# Designing a minibinder for a HigA family antitoxin

The target was a HigA family addiction module antitoxin from Acetobacteraceae.

Target sequence: MAISRRNMAVALDESEPDVRLLNVHPGEVLGEEFMKPLGLSARGLAREIDVPPNRITEILNGERDVSARTVILLGERLGTSPEFWMNLQVAYDLEEARAAMRRVA

Starting binder sequence: MESPQEKAGFLIAEFVRSKDREEKKKIVKKKEKYLEEAEKEVGKDNPVYQSLKEDLELFKKRLAQ

Predicted starting complex, target first:
Amino acid sequence: MAISRRNMAVALDESEPDVRLLNVHPGEVLGEEFMKPLGLSARGLAREIDVPPNRITEILNGERDVSARTVILLGERLGTSPEFWMNLQVAYDLEEARAAMRRVA
Amino acid sequence: MESPQEKAGFLIAEFVRSKDREEKKKIVKKKEKYLEEAEKEVGKDNPVYQSLKEDLELFKKRLAQ
């Protein structure tokens, strides 16, 4: 790692490029940015979109992927596009796979 | 290196985990910049670009409340 005078502050910051440490499961986004601000419980959301409550809790815990049907239902209730959730799921899965490949290599 | 679209998508994690409203505003501005770059590379008609732009607008509205 060769560091120029200008880059010394960046190297000391250590913040610059490691977006892979920021991987987030779609369930964390659902809970933190939608359910908490709206005052929705897992049971309440499940009732509103007509799915079993344990599906919502498993998504929130990072134990279940969002499916295409679920993201459509979420979009209808929360005002998000289906692509919002599917893109989060894809990004999560890709970064998990990349991280696993780094550990093996 | 991640593409501008990938970088814009990953900023959602920073946004969600930020505890400070002013930091969330900075993250939104960073996402805007990456989406401008992504538009130049893939065009406004790209469906991934469009969905990320719609999500940005949603977070801007929630942040304004």
């Amino acid at each position: 790692m060769a560091i120029s005078r200008r880059n010394m502050a960046v190297a000391l910051d250590e913040s610059e490029p490691d977006v892979r440490l920021l991987n987030v499961h779609p369930g964390e986004v659902l809970g933190e940015e939608f359910m908490k601000p709206l005052g929705l419980s897992a049971r309440g959301l499940a009732r509103e979109i007509d799915v079993p409550p344990n599906r919502i809790t498993e998504i929130l815990n990072g134990e279940r992927d969002v499916s295409a049907r679920t993201v459509i239902l979420l979009g209808e209730r929360l005002g998000t596009s289906p692509e919002f959730w599917m893109n989060l799921q894809v990004a999560y899965d890709l970064e998990e796979a990349r991280a696993a490949m780094r550990r093996v290599a | 290196m991640e593409s501008p679209q990938e970088k814009a998508g990953f900023l959602i994690a920073e946004f969600v985990r930020s505890k400070d409203r002013e930091e969330k505003k900075k993250i939104v501005k960073k996402k805007e910049k990456y989406l401008e770059e992504a538009e130049k590379e893939v065009g406004k008609d790209n469906p991934v670009y469009q969905s990320l732009k719609e999500d940005l607008e949603l977070f801007k509205k929630r942040l304004a409340q």

All structures, and all verdicts on whether a change strengthened, weakened or maintained binding, came from computation rather than experiment.

## 1. K24H

Binder Lys24, in helix 2, became histidine. The starting design had no reliable placement on the target, so the lysine had no identifiable partners.

By the model, the variant was less likely to bind than the starting design, which remained the running best. The shorter, mostly neutral side chain left the placement just as uncertain, and there were no contacts to explain the loss.

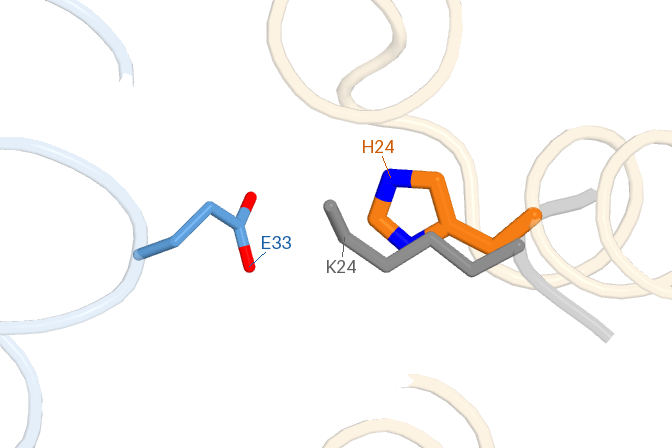
K24H near target Glu33, with the old side chain in gray, the new one in orange and target residues in blue. Here and below, any dashes link polar atoms that lie close in one sampled model; the text counts only contacts that most of the models share.

## 2. E14L

Leucine replaced binder Glu14 in helix 1, trading a negative charge for a hydrophobic side chain. No contacts could be assigned to the glutamate.

Predicted affinity was essentially unchanged, and the change was not kept. The binder still had no well-defined position on the target.

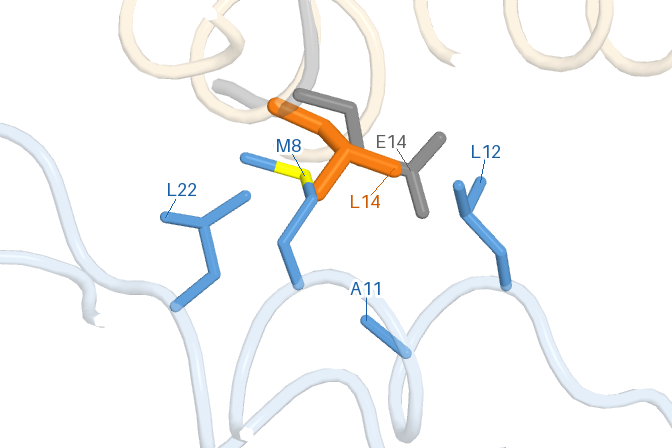
E14L with target Met8, Ala11, Leu12 and Leu22.

## 3. E2W

Binder Glu2, in the N-terminal loop, became tryptophan. Its partners in the starting design were likewise unknown.

The model rated the variant about as likely to bind as the running best, which stayed in place. A large aromatic ring can anchor an interface if it finds a pocket, but this one produced no settled binding mode.

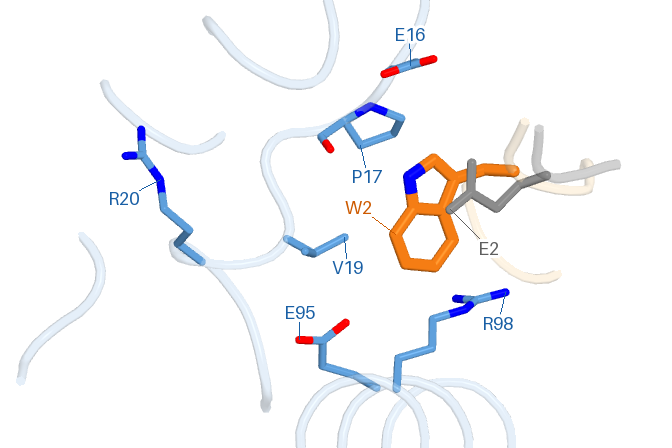
E2W with target Glu16, Pro17, Val19, Arg20, Glu95 and Arg98.

## 4. A13V/F15T/R62L

This variant changed binder Ala13 and Phe15 in helix 1 and Arg62 in helix 3. None had dependable contacts in the starting design.

Predicted affinity fell, and the changes were dropped. The complex remained poorly defined. Valine and threonine branch at the beta carbon and tend to suit helices poorly, so helix 1 may have suffered, but the effects of the three changes could not be separated.

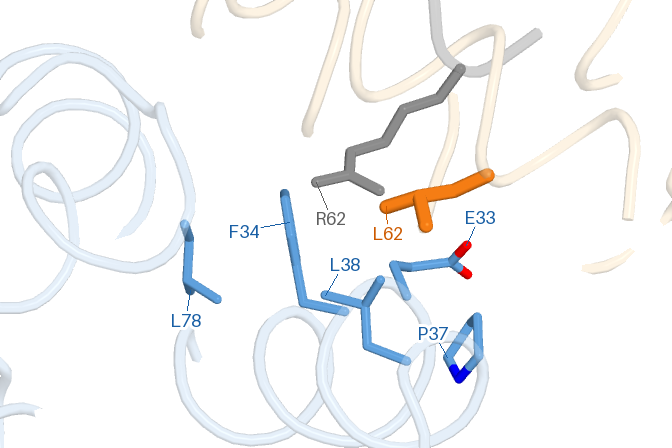
R62L with target Glu33, Phe34, Pro37, Leu38 and Leu78.

## 5. K24Y

Binder Lys24, still without known partners, was replaced by tyrosine.

The variant was predicted to bind more weakly, so the starting design remained the running best. Again no trustworthy complex emerged. Both histidine and tyrosine had fared worse than lysine, perhaps because its charge or its preference for helices was useful here.

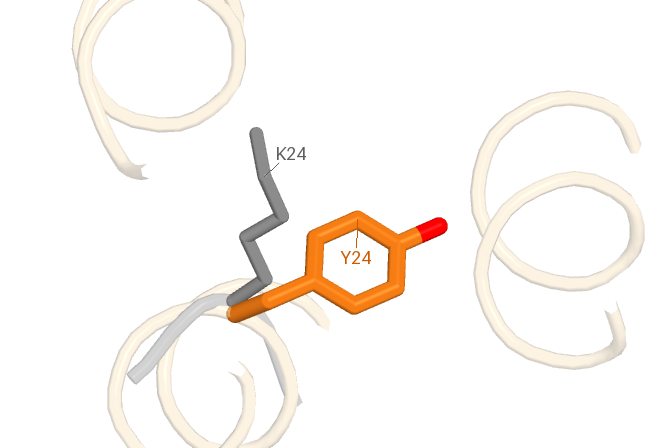
K24Y, with the old binder laid onto the new pose and no target residue near enough to draw.

## 6. G9M/S51F

Binder Gly9 in helix 1 became methionine, and Ser51 in helix 3 became phenylalanine. Neither small residue had an established contact.

Predicted affinity rose sharply, and the variant became the running best. The binder now had a defined position, with Met9 resting against target Leu88 and Ala91, and Phe51 against target Phe84 and Asn87. Those target residues lay along one face of a helix, and covering this largely hydrophobic strip probably anchored the binder. Replacing glycine may also have steadied helix 1. The gain belonged to the pair, since neither change was tested alone.

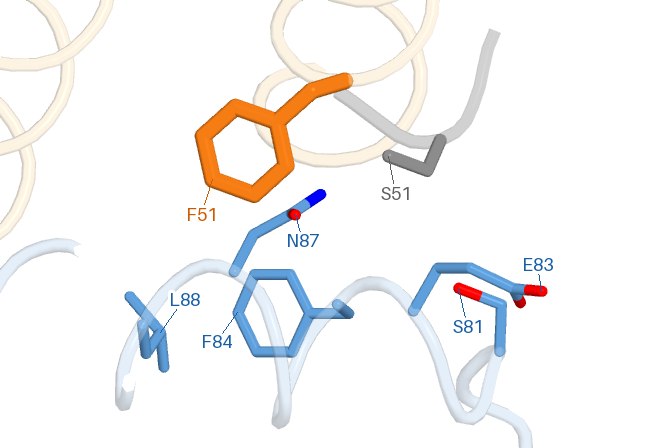
S51F with target Ser81, Glu83, Phe84, Asn87 and Leu88.

## 7. R17L/L58K/Q65E

Binder Arg17, in helix 1, had formed a salt bridge with target Glu28 and hydrogen bonds to the backbone of target Arg20, Leu21 and Asn23. Binder Leu58, in helix 3, had lain against target Thr80 and Phe84, while the binder's terminal Gln65 only grazed target Pro37.

With all three replaced, the binder was far less likely to bind, by the model, and the variant was discarded. It no longer held a defined position. Leucine at 17 could not reproduce the arginine's polar bonds, and lysine at 58 put a charge where a hydrophobic contact had been. Either could have accounted for the loss.

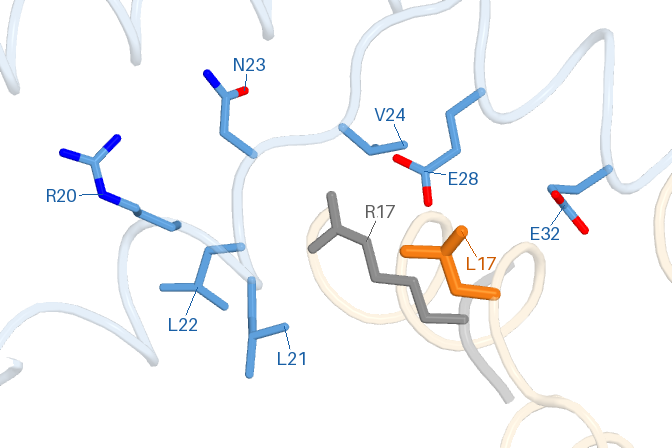
R17L, laid onto the earlier design's pose, with target residues including Arg20, Leu21, Asn23 and Glu28.

## 8. S3T/M9I/F51Y

Three conservative changes came together. Binder Ser3, in a loop, had no lasting contact, whereas binder Met9 had touched target Leu88 and Ala91, and binder Phe51 had touched target Phe84 and Asn87.

The variant was predicted to bind far more weakly and was not kept. Thr3 found no stable partner. Ile9 retained target Ala91 but lost Leu88, and Tyr51 met target Glu83 and Asn87 but not Phe84. Isoleucine probably lacked methionine's reach, and the tyrosine hydroxyl may have drawn the ring toward more polar surroundings, although neither effect was isolated.

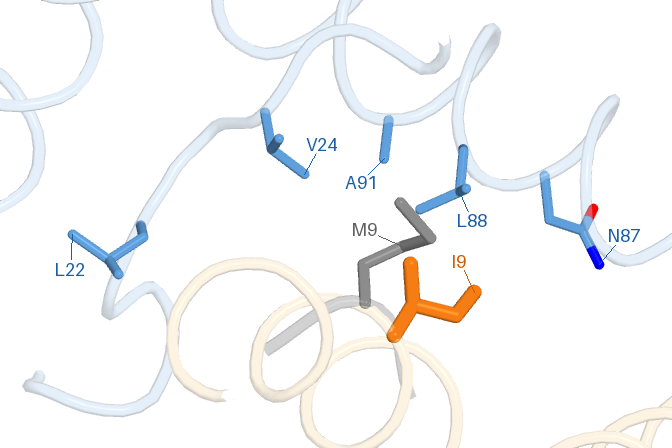
M9I with target Leu22, Val24, Asn87, Leu88 and Ala91.

## 9. F10L/R17E

In helix 1, binder Phe10 became leucine and Arg17 became glutamate. The phenylalanine had leaned on target Leu22, and the arginine had held target Glu28 and the nearby backbone.

Predicted affinity fell steeply, leaving the running best unchanged. The model could no longer place the binder reliably. The charge reversal was the likelier cause, because glutamate would repel target Glu28 and could not donate hydrogen bonds to backbone carbonyls. This agreed with variant 7, though both variants carried other changes.

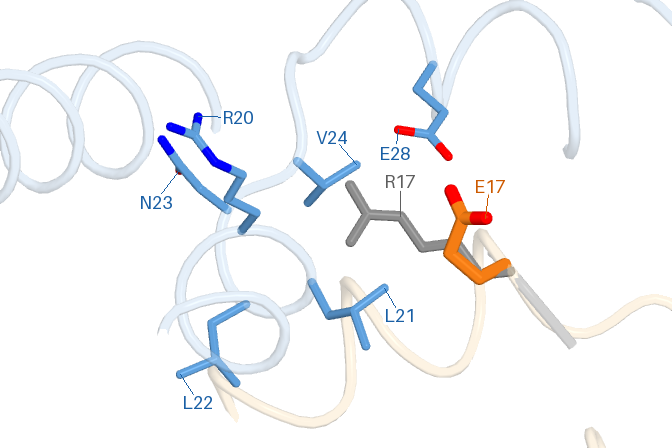
R17E, laid onto the earlier design's pose, with target Arg20 through Val24 and Glu28.

## 10. E6Q/F10R/V16I

All three changes lay in helix 1. Binder Glu6 had made a salt bridge with target Arg98 but sat close to the like charge of target Glu95. Binder Phe10 had touched target Leu22, and binder Val16 had nestled among target Glu28, Val29, Glu32 and Glu33.

The variant was predicted to bind more tightly and became the running best. Gln6 hydrogen-bonded to target Glu95, Arg10 had no persistent contact, and Ile16 kept the valine's neighbors. The neutral amide plausibly relieved a repulsion, and the larger isoleucine may have filled its site better. Whichever mattered more, the combination did without the old contacts from positions 6 and 10 to target Arg98 and Leu22.

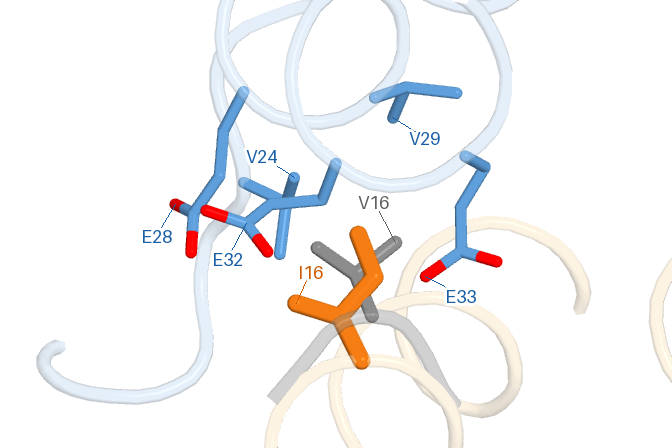
V16I with target Val24, Glu28, Val29, Glu32 and Glu33.

## 11. R10N/F51S

Binder Arg10, which had no regular partner, became asparagine. Binder Phe51, which had covered target Phe84 and Asn87, returned to serine.

By the model, this variant was much less likely to bind, and it was dropped. Its position on the target became uncertain even though Met9 remained. Losing the aromatic ring was the most plausible cause, since serine was too small and polar to cover the same surface, but a contribution from R10N could not be excluded.

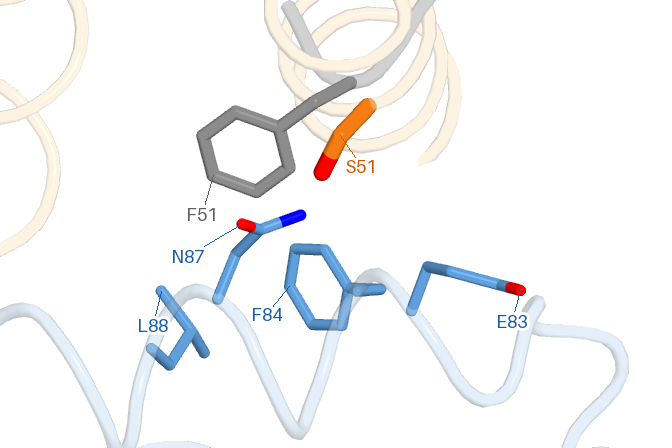
F51S, laid onto the earlier design's pose, with target Glu83, Phe84, Asn87 and Leu88.

## 12. Q6E/F59R/Q65N

Binder Gln6 had hydrogen-bonded to target Glu95, binder Phe59 in helix 3 had rested on target Glu33, and binder Gln65 had brushed target Pro37.

Predicted affinity fell by a large margin, and none of the changes was kept. Glu6 regained both the salt bridge to target Arg98 and the unfavorable approach to Glu95. Arg59 lay against target Glu33 and formed a salt bridge with it, while Asn65 had no lasting contact. Elsewhere, binder Gln5 gained target Ala91, but binder Ala13 and Glu54 lost their packing against target Val24 and Ser81, respectively. The added salt bridges apparently did not make up for the restored repulsion, the missing ring or the disturbed packing.

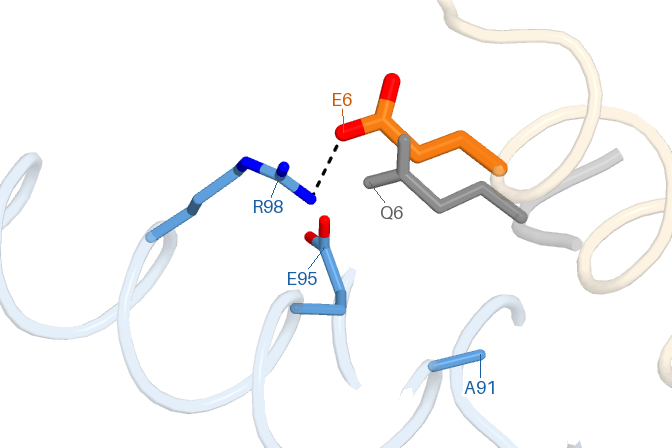
Q6E with target Ala91, Glu95 and Arg98.

## 13. E14L

The change from variant 2 was now made on the running best, in which binder Glu14 had no consistent contact with the target.

Predicted affinity rose, and the variant became the running best. Leu14 had no consistent contact either, so direct contacts did not explain the gain. Leucine may have stabilized helix 1, or removing a negative charge may have eased the approach to an acidic site. Because the same change had been neutral in the starting design, its benefit seemed to depend on an interface already being present.

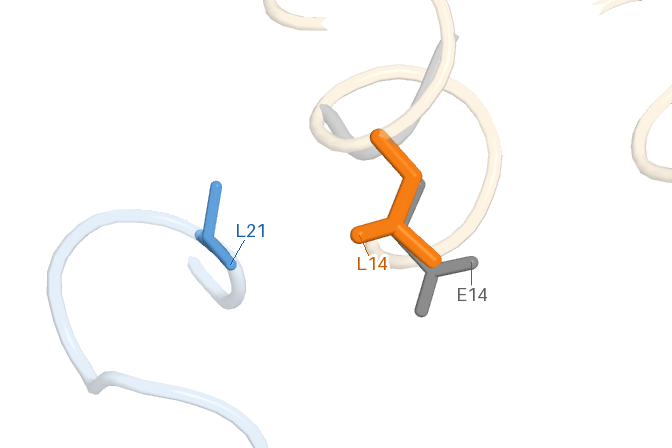
E14L near target Leu21, with the old binder laid onto the new pose.

## 14. A13T/E23Y

Binder Ala13, which had sat against target Val24, became threonine. Binder Glu23, in helix 2 and without a stable partner, became tyrosine.

The variant was predicted to bind more weakly and was set aside. Thr13 still touched target Val24. Tyr23 reached target Met8 and Leu12 and hydrogen-bonded to the Met8 backbone, and binder Arg10 picked up target Glu14. These extra contacts did not explain the decline. One possibility was that a polar, branched threonine suited the alanine's place in the helix poorly.

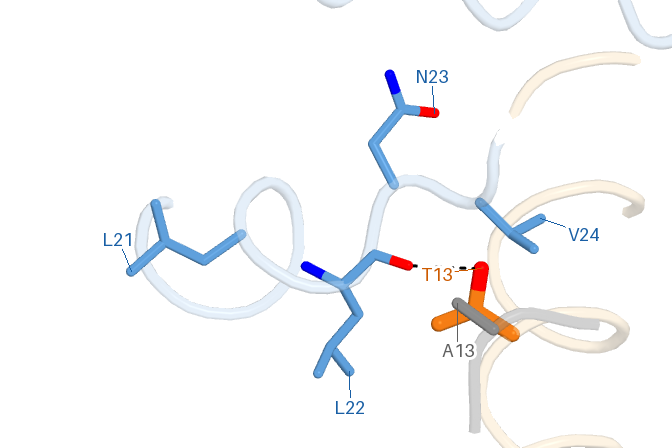
A13T with target Leu21, Leu22, Asn23 and Val24.

## 15. A13T/E23Y/D55I

The same two changes were joined by isoleucine at binder position 55, in helix 3. In the running best, Asp55 made only glancing contact with target Phe84, Ala13 met target Val24, and Glu23 had no regular partner.

Predicted affinity fell far below that of the running best, which was retained. The binder shifted on the target. Thr13 only skimmed target Leu22 and Val24, Tyr23 hydrogen-bonded to target Glu16, and Ile55 hardly reached target Phe84. Binder Leu14 and Arg17 gained target Val19 and Leu22, respectively, while binder Ile16 and Leu58 lost target Glu32 and Thr80. Binder Arg62 traded its salt bridge with target Glu33 for a hydrogen bond to that residue's backbone.

Comparison with variant 14 pointed to D55I for the additional loss in this background. The isoleucine may have displaced the binder without gaining useful packing of its own.

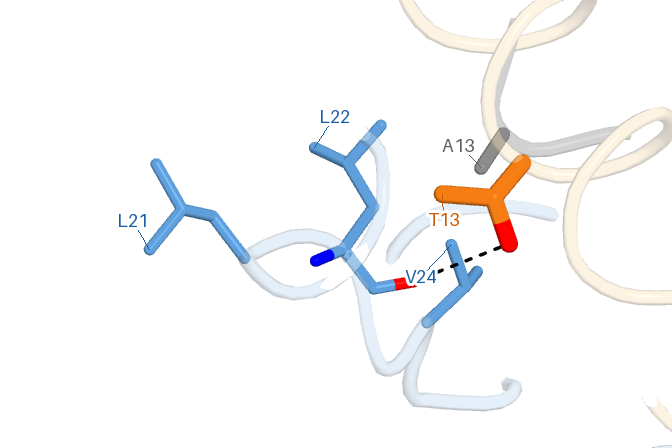
A13T with target Leu21, Leu22 and Val24.

## 16. I12L

Binder Ile12, in helix 1, became its isomer leucine. The isoleucine had lightly touched target Val24, Val29 and Leu88.

The model found the variant less likely to bind, and the change was not kept. Leu12 settled against target Val29 alone, and binder Lys24 gained a salt bridge with target Glu33. Isoleucine's shape may have fitted the space between several hydrophobic target residues better, even though its contacts were light.

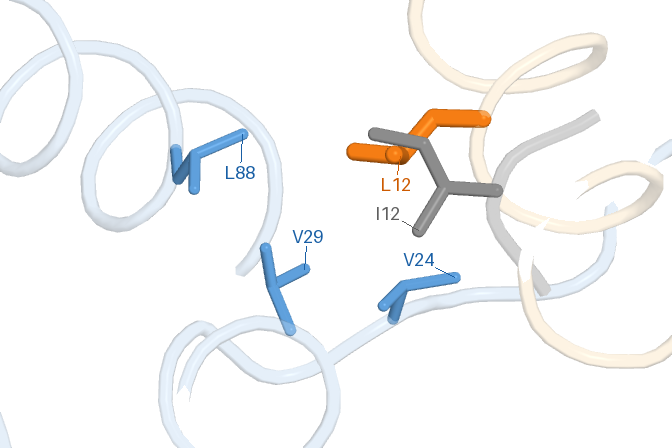
I12L with target Val24, Val29 and Leu88.

## The final design and what the target favored

The best design overall was variant 13, which carried E6Q/G9M/F10R/E14L/V16I/S51F. It had a confidently modelled interface and was predicted to bind far more tightly than the starting design.

Final binder sequence: MESPQQKAMRLIALFIRSKDREEKKKIVKKKEKYLEEAEKEVGKDNPVYQFLKEDLELFKKRLAQ

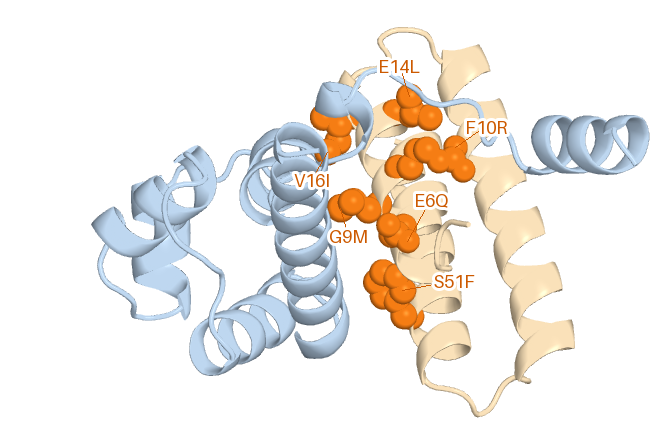
The whole final complex, with the target in pale blue, the binder in pale orange and the side chains that differ from the start as orange spheres.

The predictions favored hydrophobic cover for the target helix bearing Phe84, Asn87 and Ala91. In the final complex, binder Phe51 lay against target Phe84 and Asn87, binder Met9 against target Asn23 and Ala91, and binder Leu58 against target Phe34, Thr80 and Phe84. The preferred side chains appeared to be a nonpolar aromatic ring at 51, a long flexible chain at 9 and an aliphatic one at 58, supported by isoleucine at 12 and a small alanine at 13 beside target Val24.

Along the target's acidic stretch from Glu28 to Glu33, the predictions favored packing from binder Phe15, Ile16 and Phe59, flanked by positive charges. Binder Arg17 paired with target Glu28 and bonded to the backbone of target Asn23, and binder Arg62 paired with target Glu33. Elsewhere, binder Glu54 hydrogen-bonded to target Ser81, and the best design had uncharged residues at 6 and 14.

The predictions disfavored variants that removed binder Arg17, put serine or tyrosine at 51, introduced charge at 58 or 59, or placed beta-branched residues at 9, 13 or 55, although most of that evidence came from combined changes. Keeping the central packing intact generally did more for predicted binding than adding salt bridges or contacts at the edge.